# Designing a minibinder for a Bacteroidota N-acetyltransferase

Target N-acetyltransferase: MNRLIFKEERVINSFDREDLLILEARLHGIPVGFKIGYRENRYTFYSAKGGVLPEYRRKGIALALMNEMVEAVEEKGYPVFAFDTFPNMHPGMTILALAQGFRLVKADFNTLYKEYRLRFERRLMEHDDLKKARR

Starting binder: MPAVLAERRRRTRGGLIIIRLYDSSRRSSSSDDDGDRELEAALPRLAGLAYGAEATGMDEETVLARFEARLRR

Predicted starting complex, target first:
């Protein structure tokens, strides 16, 4: 089944993206969390979706998923890793971003959700290192 | 659909987790039909995880029922 069935905020809408990277966390063989990202542009890798099932939260699984994605993204040569979050709906992701050295670079009011949406970015390598890596 | 492949082990407060990476840009272990088959089998679980993580308290059966209901609209 390869048709777009719904335009809901689903994993499926991310599958047509360039440089797609999907992580699935399993605990005792059971899938408990995921993280999905893709190329936003030549400099930025965007983490578009992620989550941990409620009963498995606050155990460091989201941080483990983020760290694994950052490692893979850095190996791909992206200098910037980015994501968005709604801090009043998901305050833990904002706390995680600040603790992990992300910078808040944009804040916009989203009229659909009536909540502020924050953009966090983390530089993975210096401009000079990027230039040397590209040659 | 991308085929992937790495598995990483991470210790967390909840225990040892296995993280599977499915990476569309990698072709060095290319033509791994088992990896493609495993990703395809995981897609319903990933969709359920995405929906369930956003809709706190829902189980996979409820997520699938909502999916089917929206499909009929």
């Amino acid at each position: 089944m390869n048709r777009l069935i719904f335009k809901e905020e689903r994993v499926i809408n991310s599958f047509d993206r360039e440089d797609l990277l999907i992580l699935e966390a399993r605990l005792h063989g059971i899938p408990v969390g995921f993280k999905i990202g893709y190329r936003e542009n030549r400099y930025t890798f965007y983490s578009a979706k992620g989550g941990v099932l409620p009963e498995y939260r606050r155990k460091g699984i989201a941080l483990a998923l983020m760290n694994e994605m950052v490692e893979a993204v850095e190996e791909k040569g992206y200098p910037v890793f980015a994501f968005d979050t709604f801090p009043n709906m998901h305050p833990g992701m904002t706390i995680l971003a600040l603790a992990q050295g992300f910078r808040l670079v944009k804040a916009d009011f989203n009229t659909l959700y009536k909540e502020y949406r924050l953009r966090f970015e983390r530089r993975l390598m210096e401009h000079d290192d990027l230039k040397k890596a590209r040659r | 659909m991308p085929a992937v492949l790495a598995e990483r082990r991470r210790r967390t407060r909840g225990g040892l987790i296995i993280i599977r990476l499915y990476d569309s840009s990698r072709r060095s272990s290319s033509s791994d039909d088992d990896g493609d088959r495993e990703l395809e089998a995981a897609l319903p679980r990933l969709a359920g995880l995405a929906y369930g993580a956003e809709a706190t308290g829902m189980d996979e059966e409820t997520v699938l029922a909502r999916f089917e209901a929206r499909l009929r609209r």

All structures and outcomes here are computed, so experiments might show different effects on binding.

## The binder's second strand and first helix

Problem 1. The binder's I18 and Y22 form backbone hydrogen bonds with target R26 and I22 respectively, and Y22 also packs against I22. What follows from I to D at position 18 and Y to F at position 22?

Solution. Predicted binding is about unchanged, and the starting design stays. The pose shifts, but these contacts survive, plausibly because backbone pairing tolerates different side chains.

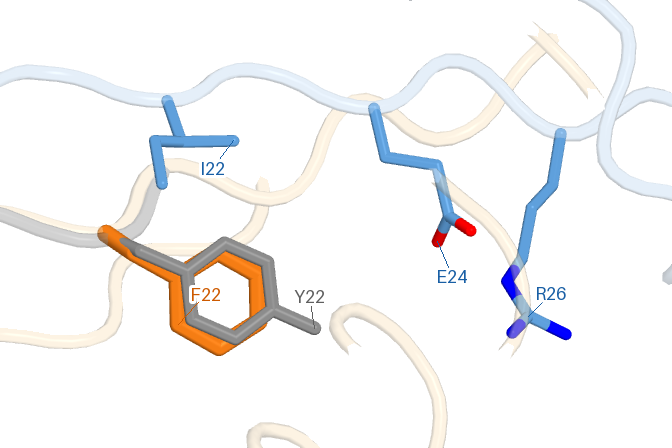
Y to F at position 22 near target I22, E24 and R26, with the old side chain gray, the new orange and target residues blue. Only one of the repeated predictions is pictured each time, with dashes for its possible hydrogen bonds; the discussion ignores those that don't recur across predictions.

Problem 2. Binder G14 grazes target L27 and K59, I17 rests on R26, L27 and I61, and L46 on I22. What about G to F at position 14, I to V at position 17 and L to F at position 46?

Solution. The variant ranks lower and cannot be placed confidently, so contacts offer no explanation.

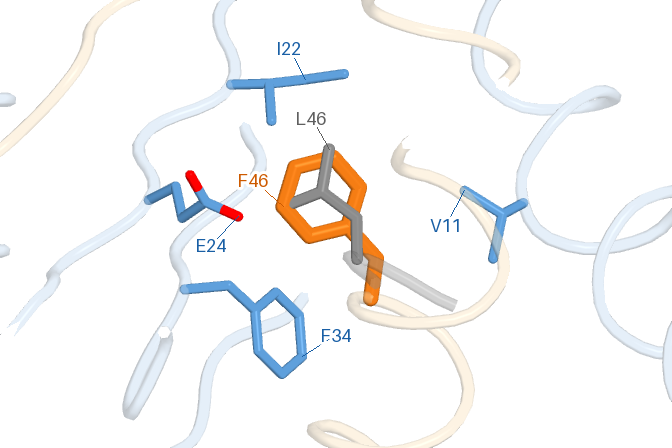
L to F at position 46 near target I22, E24 and F34.

Problem 3. With the same starting contacts, what do I to V at position 17 and L to Q at position 46 do?

Solution. Predicted binding is weaker, again without a reliable pose. Both variants shorten I17 and replace L46, so either change could be responsible.

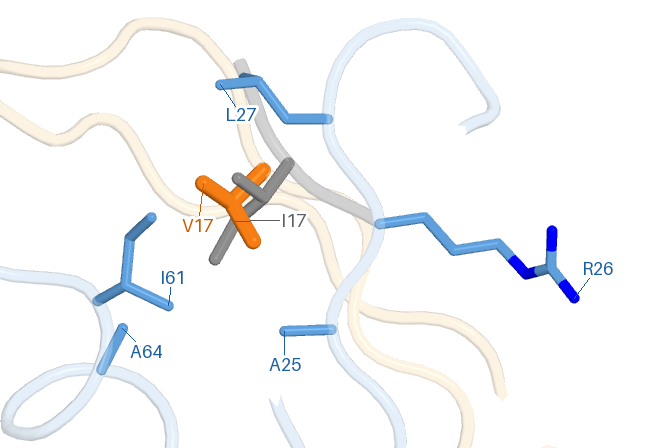
I to V at position 17 near target R26, L27 and I61.

## The second helix and the loops

Problem 4. Binder R10 packs on target A64 and E68 and forms salt bridges with E68 and E71, while R70 has no stable contact. How do R to N at position 10 and R to V at position 70 fare?

Solution. This variant scores far above the start and becomes the best design so far. In a shifted pose, N10 has no lasting partner, while V70 packs on target I36 and K49 and bonds to R17 through its backbone. A compact nonpolar residue may suit that patch, though this step cannot separate the mutations.

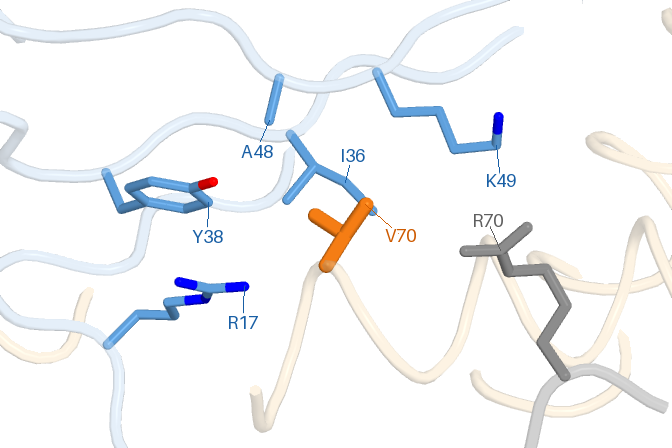
R to V at position 70 near target R17, I36 and K49, with the old binder overlaid on the new pose.

Problem 5. Binder A53 touches target G51 and makes a backbone hydrogen bond to R57. What does A to R at position 53 do?

Solution. It is predicted to strengthen binding and is kept. R53 holds no steady contact, but the pose moves: binder R8 gains a salt bridge with target E68, and N10 packs on A64. The benefit may be indirect.

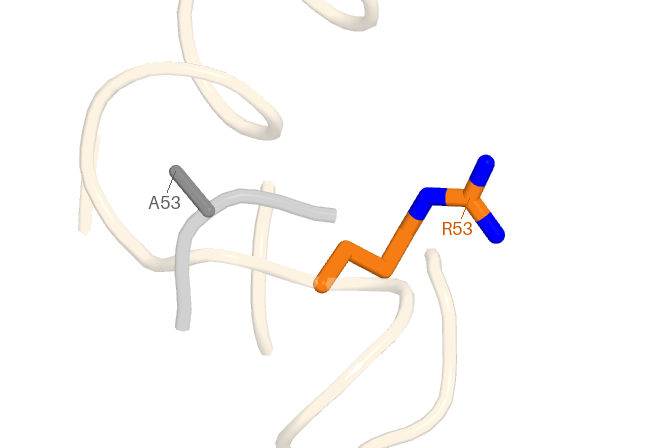
A to R at position 53, with the old binder overlaid on the new pose and no target residue close enough to draw.

Problem 6. Binder L16 only brushes target R26, L27 and H28. What happens with L to G at position 16?

Solution. The design ranks far lower. G16 gains a backbone bond with target H28, but binder R13 loses its hold on K59. Flexible glycine may loosen the strand and its neighbouring loop.

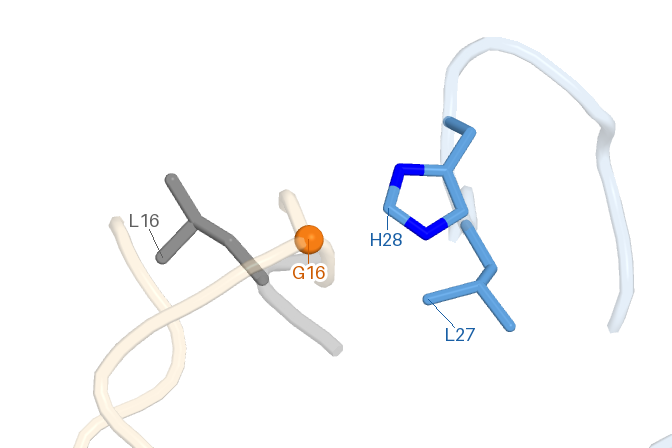
L to G at position 16 near target L27 and H28.

Problem 7. Binder S24 packs on and hydrogen-bonds to target L20, and V70's backbone bonds to R17. What about S to N at position 24 with V to Q at position 70?

Solution. Predicted binding is much weaker. N24 adds a bond to target R17's backbone, but the pose shifts and Q70 has no stable contact. Polar glutamine may fit poorly here, though either mutation could be responsible.

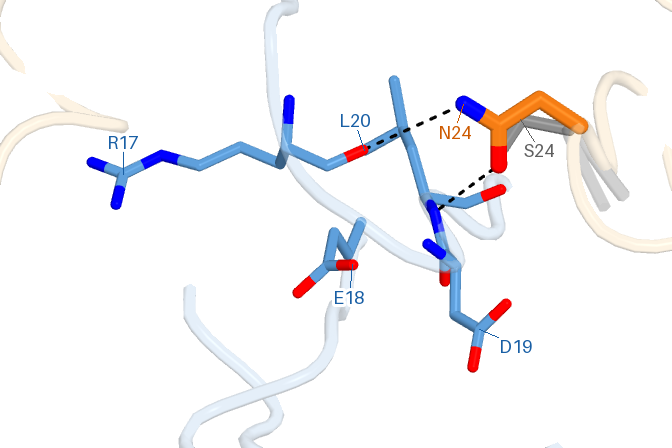
S to N at position 24 near target R17 and L20.

## Around the target's E24, R26 and F34

Problem 8. Binder I18 and R20 pair with the backbones of target R26 and E24, R20 also lies against the like-charged R26, and V63 has no steady contact. What follows from I to D at position 18, R to S at position 20 and V to A at position 63?

Solution. The variant ranks higher and is carried forward. Backbone pairing persists, binder S20 hydrogen-bonds to target R26, and binder E7 gains a salt bridge with it. Less positive charge around R26 probably helps, although no mutation is isolated.

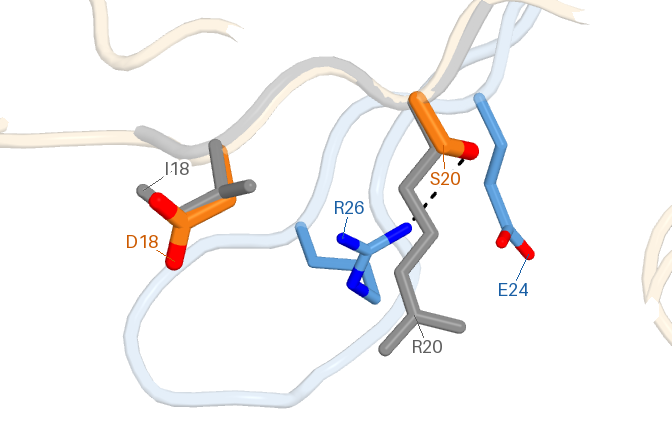
R to S at position 20 and I to D at position 18 near target E24 and R26.

Problem 9. Binder L39 packs on target I12 and I22, A50 on F34, and E68 on F15. How do L to K at position 39, A to S at position 50 and E to F at position 68 fare?

Solution. They score far below the best design so far, with no dependable pose. Charged or polar groups may be costly against these hydrophobic residues, but the cause is unresolved.

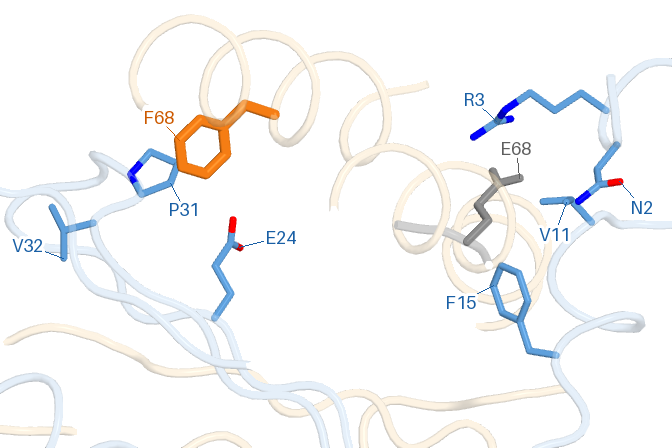
E to F at position 68 near target V11 and F15, with the variant overlaid on the earlier pose.

Problem 10. Binder S20 bonds to target E24 and R26, while L49 lies on P31 through F34 and on L53. What do S to N at position 20 and L to Y at position 49 do?

Solution. They are predicted to weaken binding greatly. N20 loses the bond to target R26, and binder E7 its salt bridge. Y49 reaches target E24 and bonds to P31's backbone but leaves V32 and G33, perhaps fitting less snugly. Either mutation could matter.

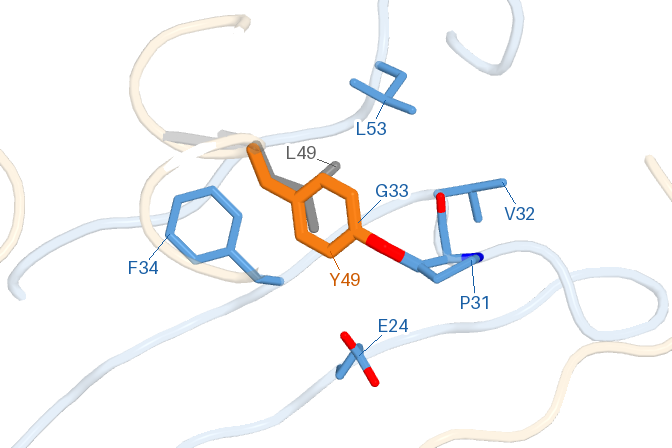
L to Y at position 49 near target E24, P31, F34 and L53.

Problem 11. Binder L46 now packs on target E24. What about L to I at position 46?

Solution. Predicted binding is weaker. I46 adds contact with target F34, but binder R45 stops packing on E24 and L71 loses a backbone bond with R17. Isoleucine branches near the backbone, which may suit this helix less well.

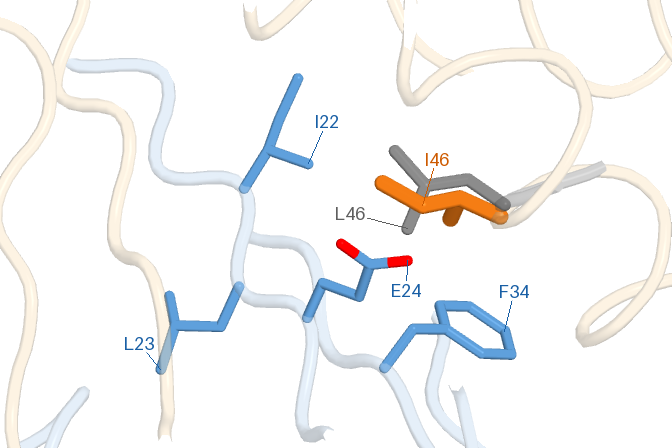
L to I at position 46 near target E24 and F34.

Problem 12. Binder L39 rests on target I12 and I22, while S29 and A55 lack stable contacts. What follows from S to R at position 29, L to F at position 39 and A to M at position 55?

Solution. The design ranks lower. F39 adds target F15, M55 reaches L53, and R29 finds no partner. Binder F67 loses target F34, so the added bulk may disturb packing elsewhere.

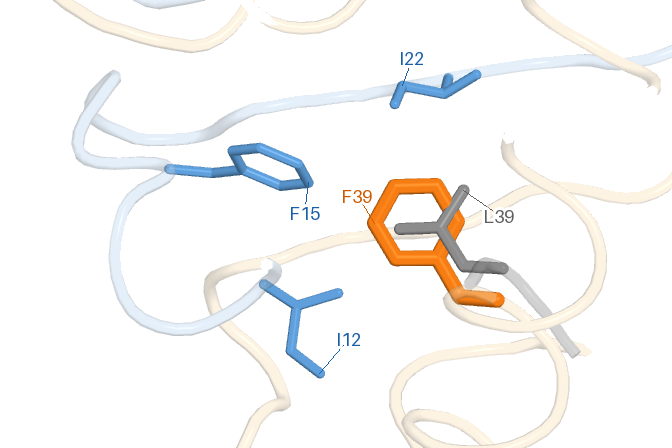
L to F at position 39 near target I12, F15 and I22.

## The strands and charged contacts

Problem 13. Binder L16 skims target R26, L27 and H28, and R66 has no lasting contact. How does L to G at position 16 fare alongside R to A at position 66?

Solution. The pair scores far below the best design so far. G16 again bonds to target H28, A66 has no partner, and binder E7 and R8 lose their salt bridges as others form. Step 6 suggests glycine alone could explain the drop.

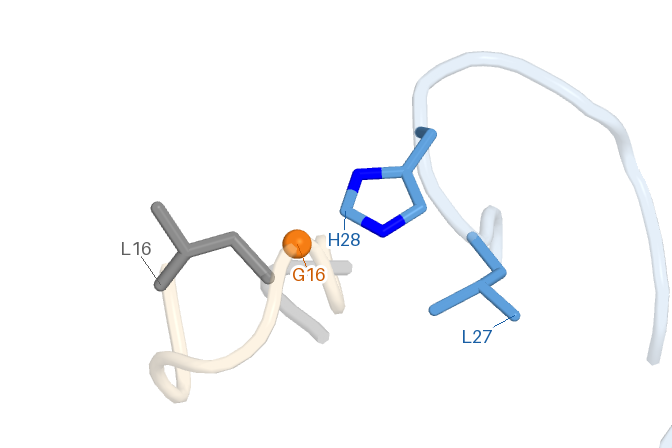
L to G at position 16 near target L27 and H28.

Problem 14. Binder S20 bonds to target E24 and R26, S24 to L20, and E40 packs on R10, V11 and I12, salt-bridging R10. What about S to Y at position 20, S to V at position 24 and E to D at position 40?

Solution. Together they are predicted to weaken binding. Y20 packs on target R26 without hydrogen-bonding, V24 loses the side-chain bond to L20, and D40 loses the salt bridge, perhaps being too short. Any of these losses could contribute.

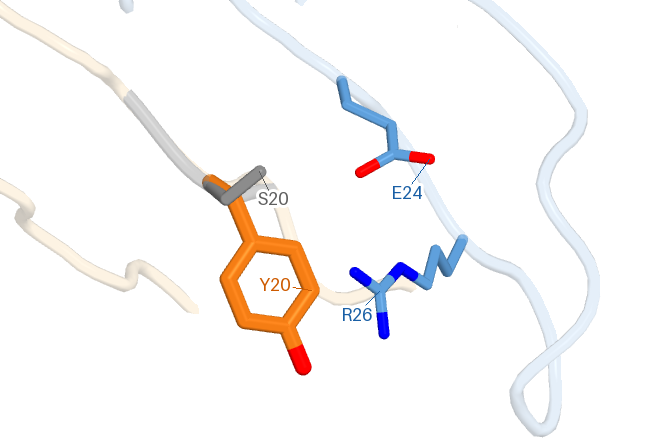
S to Y at position 20 near target E24 and R26.

Problem 15. Binder N10 now touches target A64 and hydrogen-bonds to E68. What does N to R at position 10 do?

Solution. It ranks about level, and N10 stays. R10 bridges to target E68 and E71 but leaves A64, and binder R8 stops packing on E68, so the changes may cancel. This hints that V70 mattered more in step 4, although the background differs.

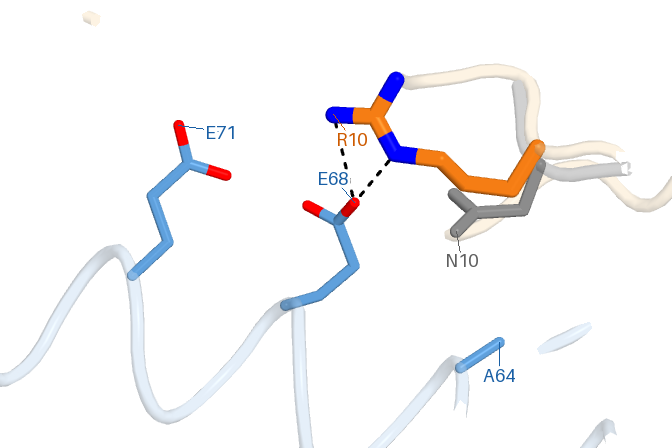
N to R at position 10 near target A64, E68 and E71.

Problem 16. Binder E7, D23 and E40 form salt bridges with target R26, K76 and R10 respectively. What follows from E to A at position 7, D to N at position 23 and E to K at position 40?

Solution. Predicted binding is far weaker. These bridges all vanish: A7 has no partner, N23 grazes target L20 and L21, and K40 packs on F15. Lost charge pairing is the likely cause, with each mutation's share unknown.

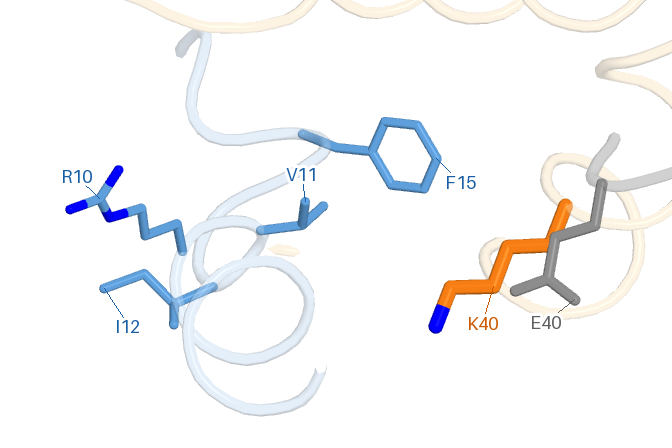
E to K at position 40 near target R10, V11, I12 and F15.

Problem 17. Binder S20 bonds to target E24 and R26, E40 bridges to R10, and P44 has no steady contact. How do S to Q at position 20, E to R at position 40 and P to S at position 44 fare?

Solution. The variant ranks much lower. Q20 keeps both bonds and S44 has no partner, while R40 retains only target V11 and binder E7 loses its bridge. A positive charge facing target R10 may hurt, consistent with step 16, but it is never tested alone.

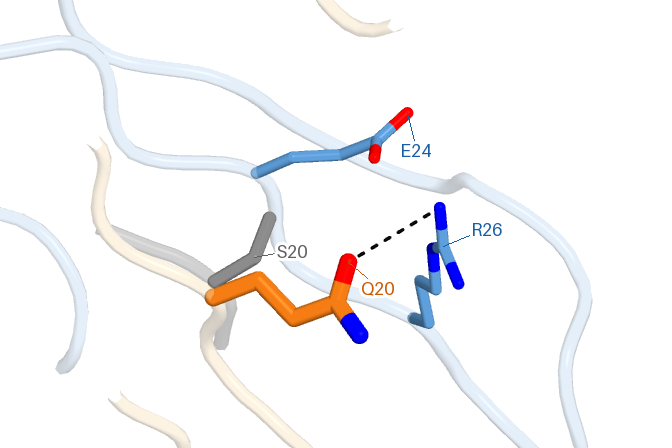
S to Q at position 20 near target E24 and R26.

Problem 18. Binder I19 packs among target L23, A25, A64, L65 and E68, while R72 and R73 contact the stretch from S14 to R17. What about I to V at position 19, R to I at position 72 and R to N at position 73?

Solution. They are predicted to weaken binding sharply. V19 keeps only target L23 and E68, I72 loses a hydrogen bond to S14, and N73 trades packing on D16 for a bond to R17. Valine may underfill the pocket, though the other mutations could contribute.

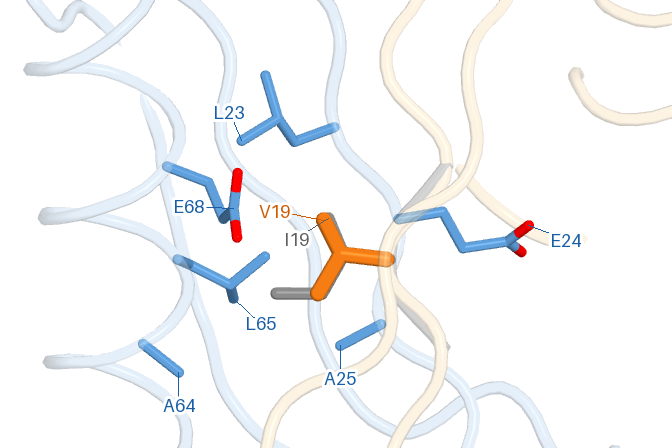
I to V at position 19 near target L23, A25, A64, L65 and E68.

## What the target wants

The best design comes from step 8 and includes the mutations of steps 4 and 5. It scores far above the start, with a confidently predicted interface.

Final binder: MPAVLAERRNRTRGGLIDISLYDSSRRSSSSDDDGDRELEAALPRLAGLAYGREATGMDEETALARFEAVLRR

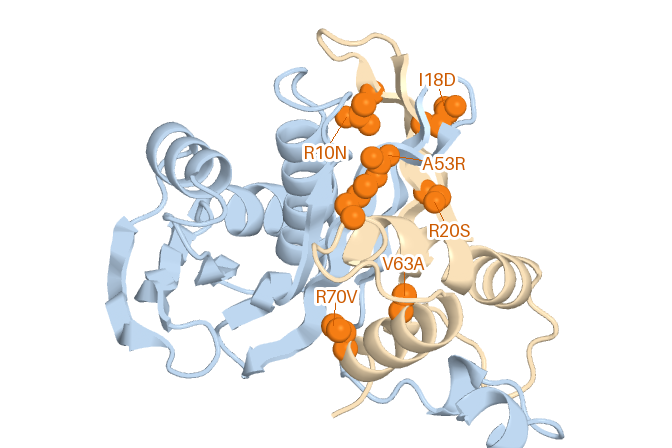
The final complex, with the target pale blue, the binder pale orange and side chains that differ from the start as orange spheres.

The predictions favor a binder strand paired along target L20 to R26, with leucine at position 16 and isoleucines at 17 and 19 against the target's strand and helix. Hydrophobic L39, L43, L49, F67, V70 and L71 cover target I12, F15, I22, F34 and I36, and position 46 prefers leucine to isoleucine.

Around this core, they favor acidic residues at binder positions 7, 23 and 40, facing target R26, K76 and R10, and serines at 20 and 24. Arginine at 53 helps without steady contact, while position 10 accepts asparagine or arginine.

Avoid glycine at position 16. Evidence from combined mutations also argues, less directly, against positive charge at 20 or 40, shorter side chains at 17 or 19, and polar or bulkier replacements in the hydrophobic patches.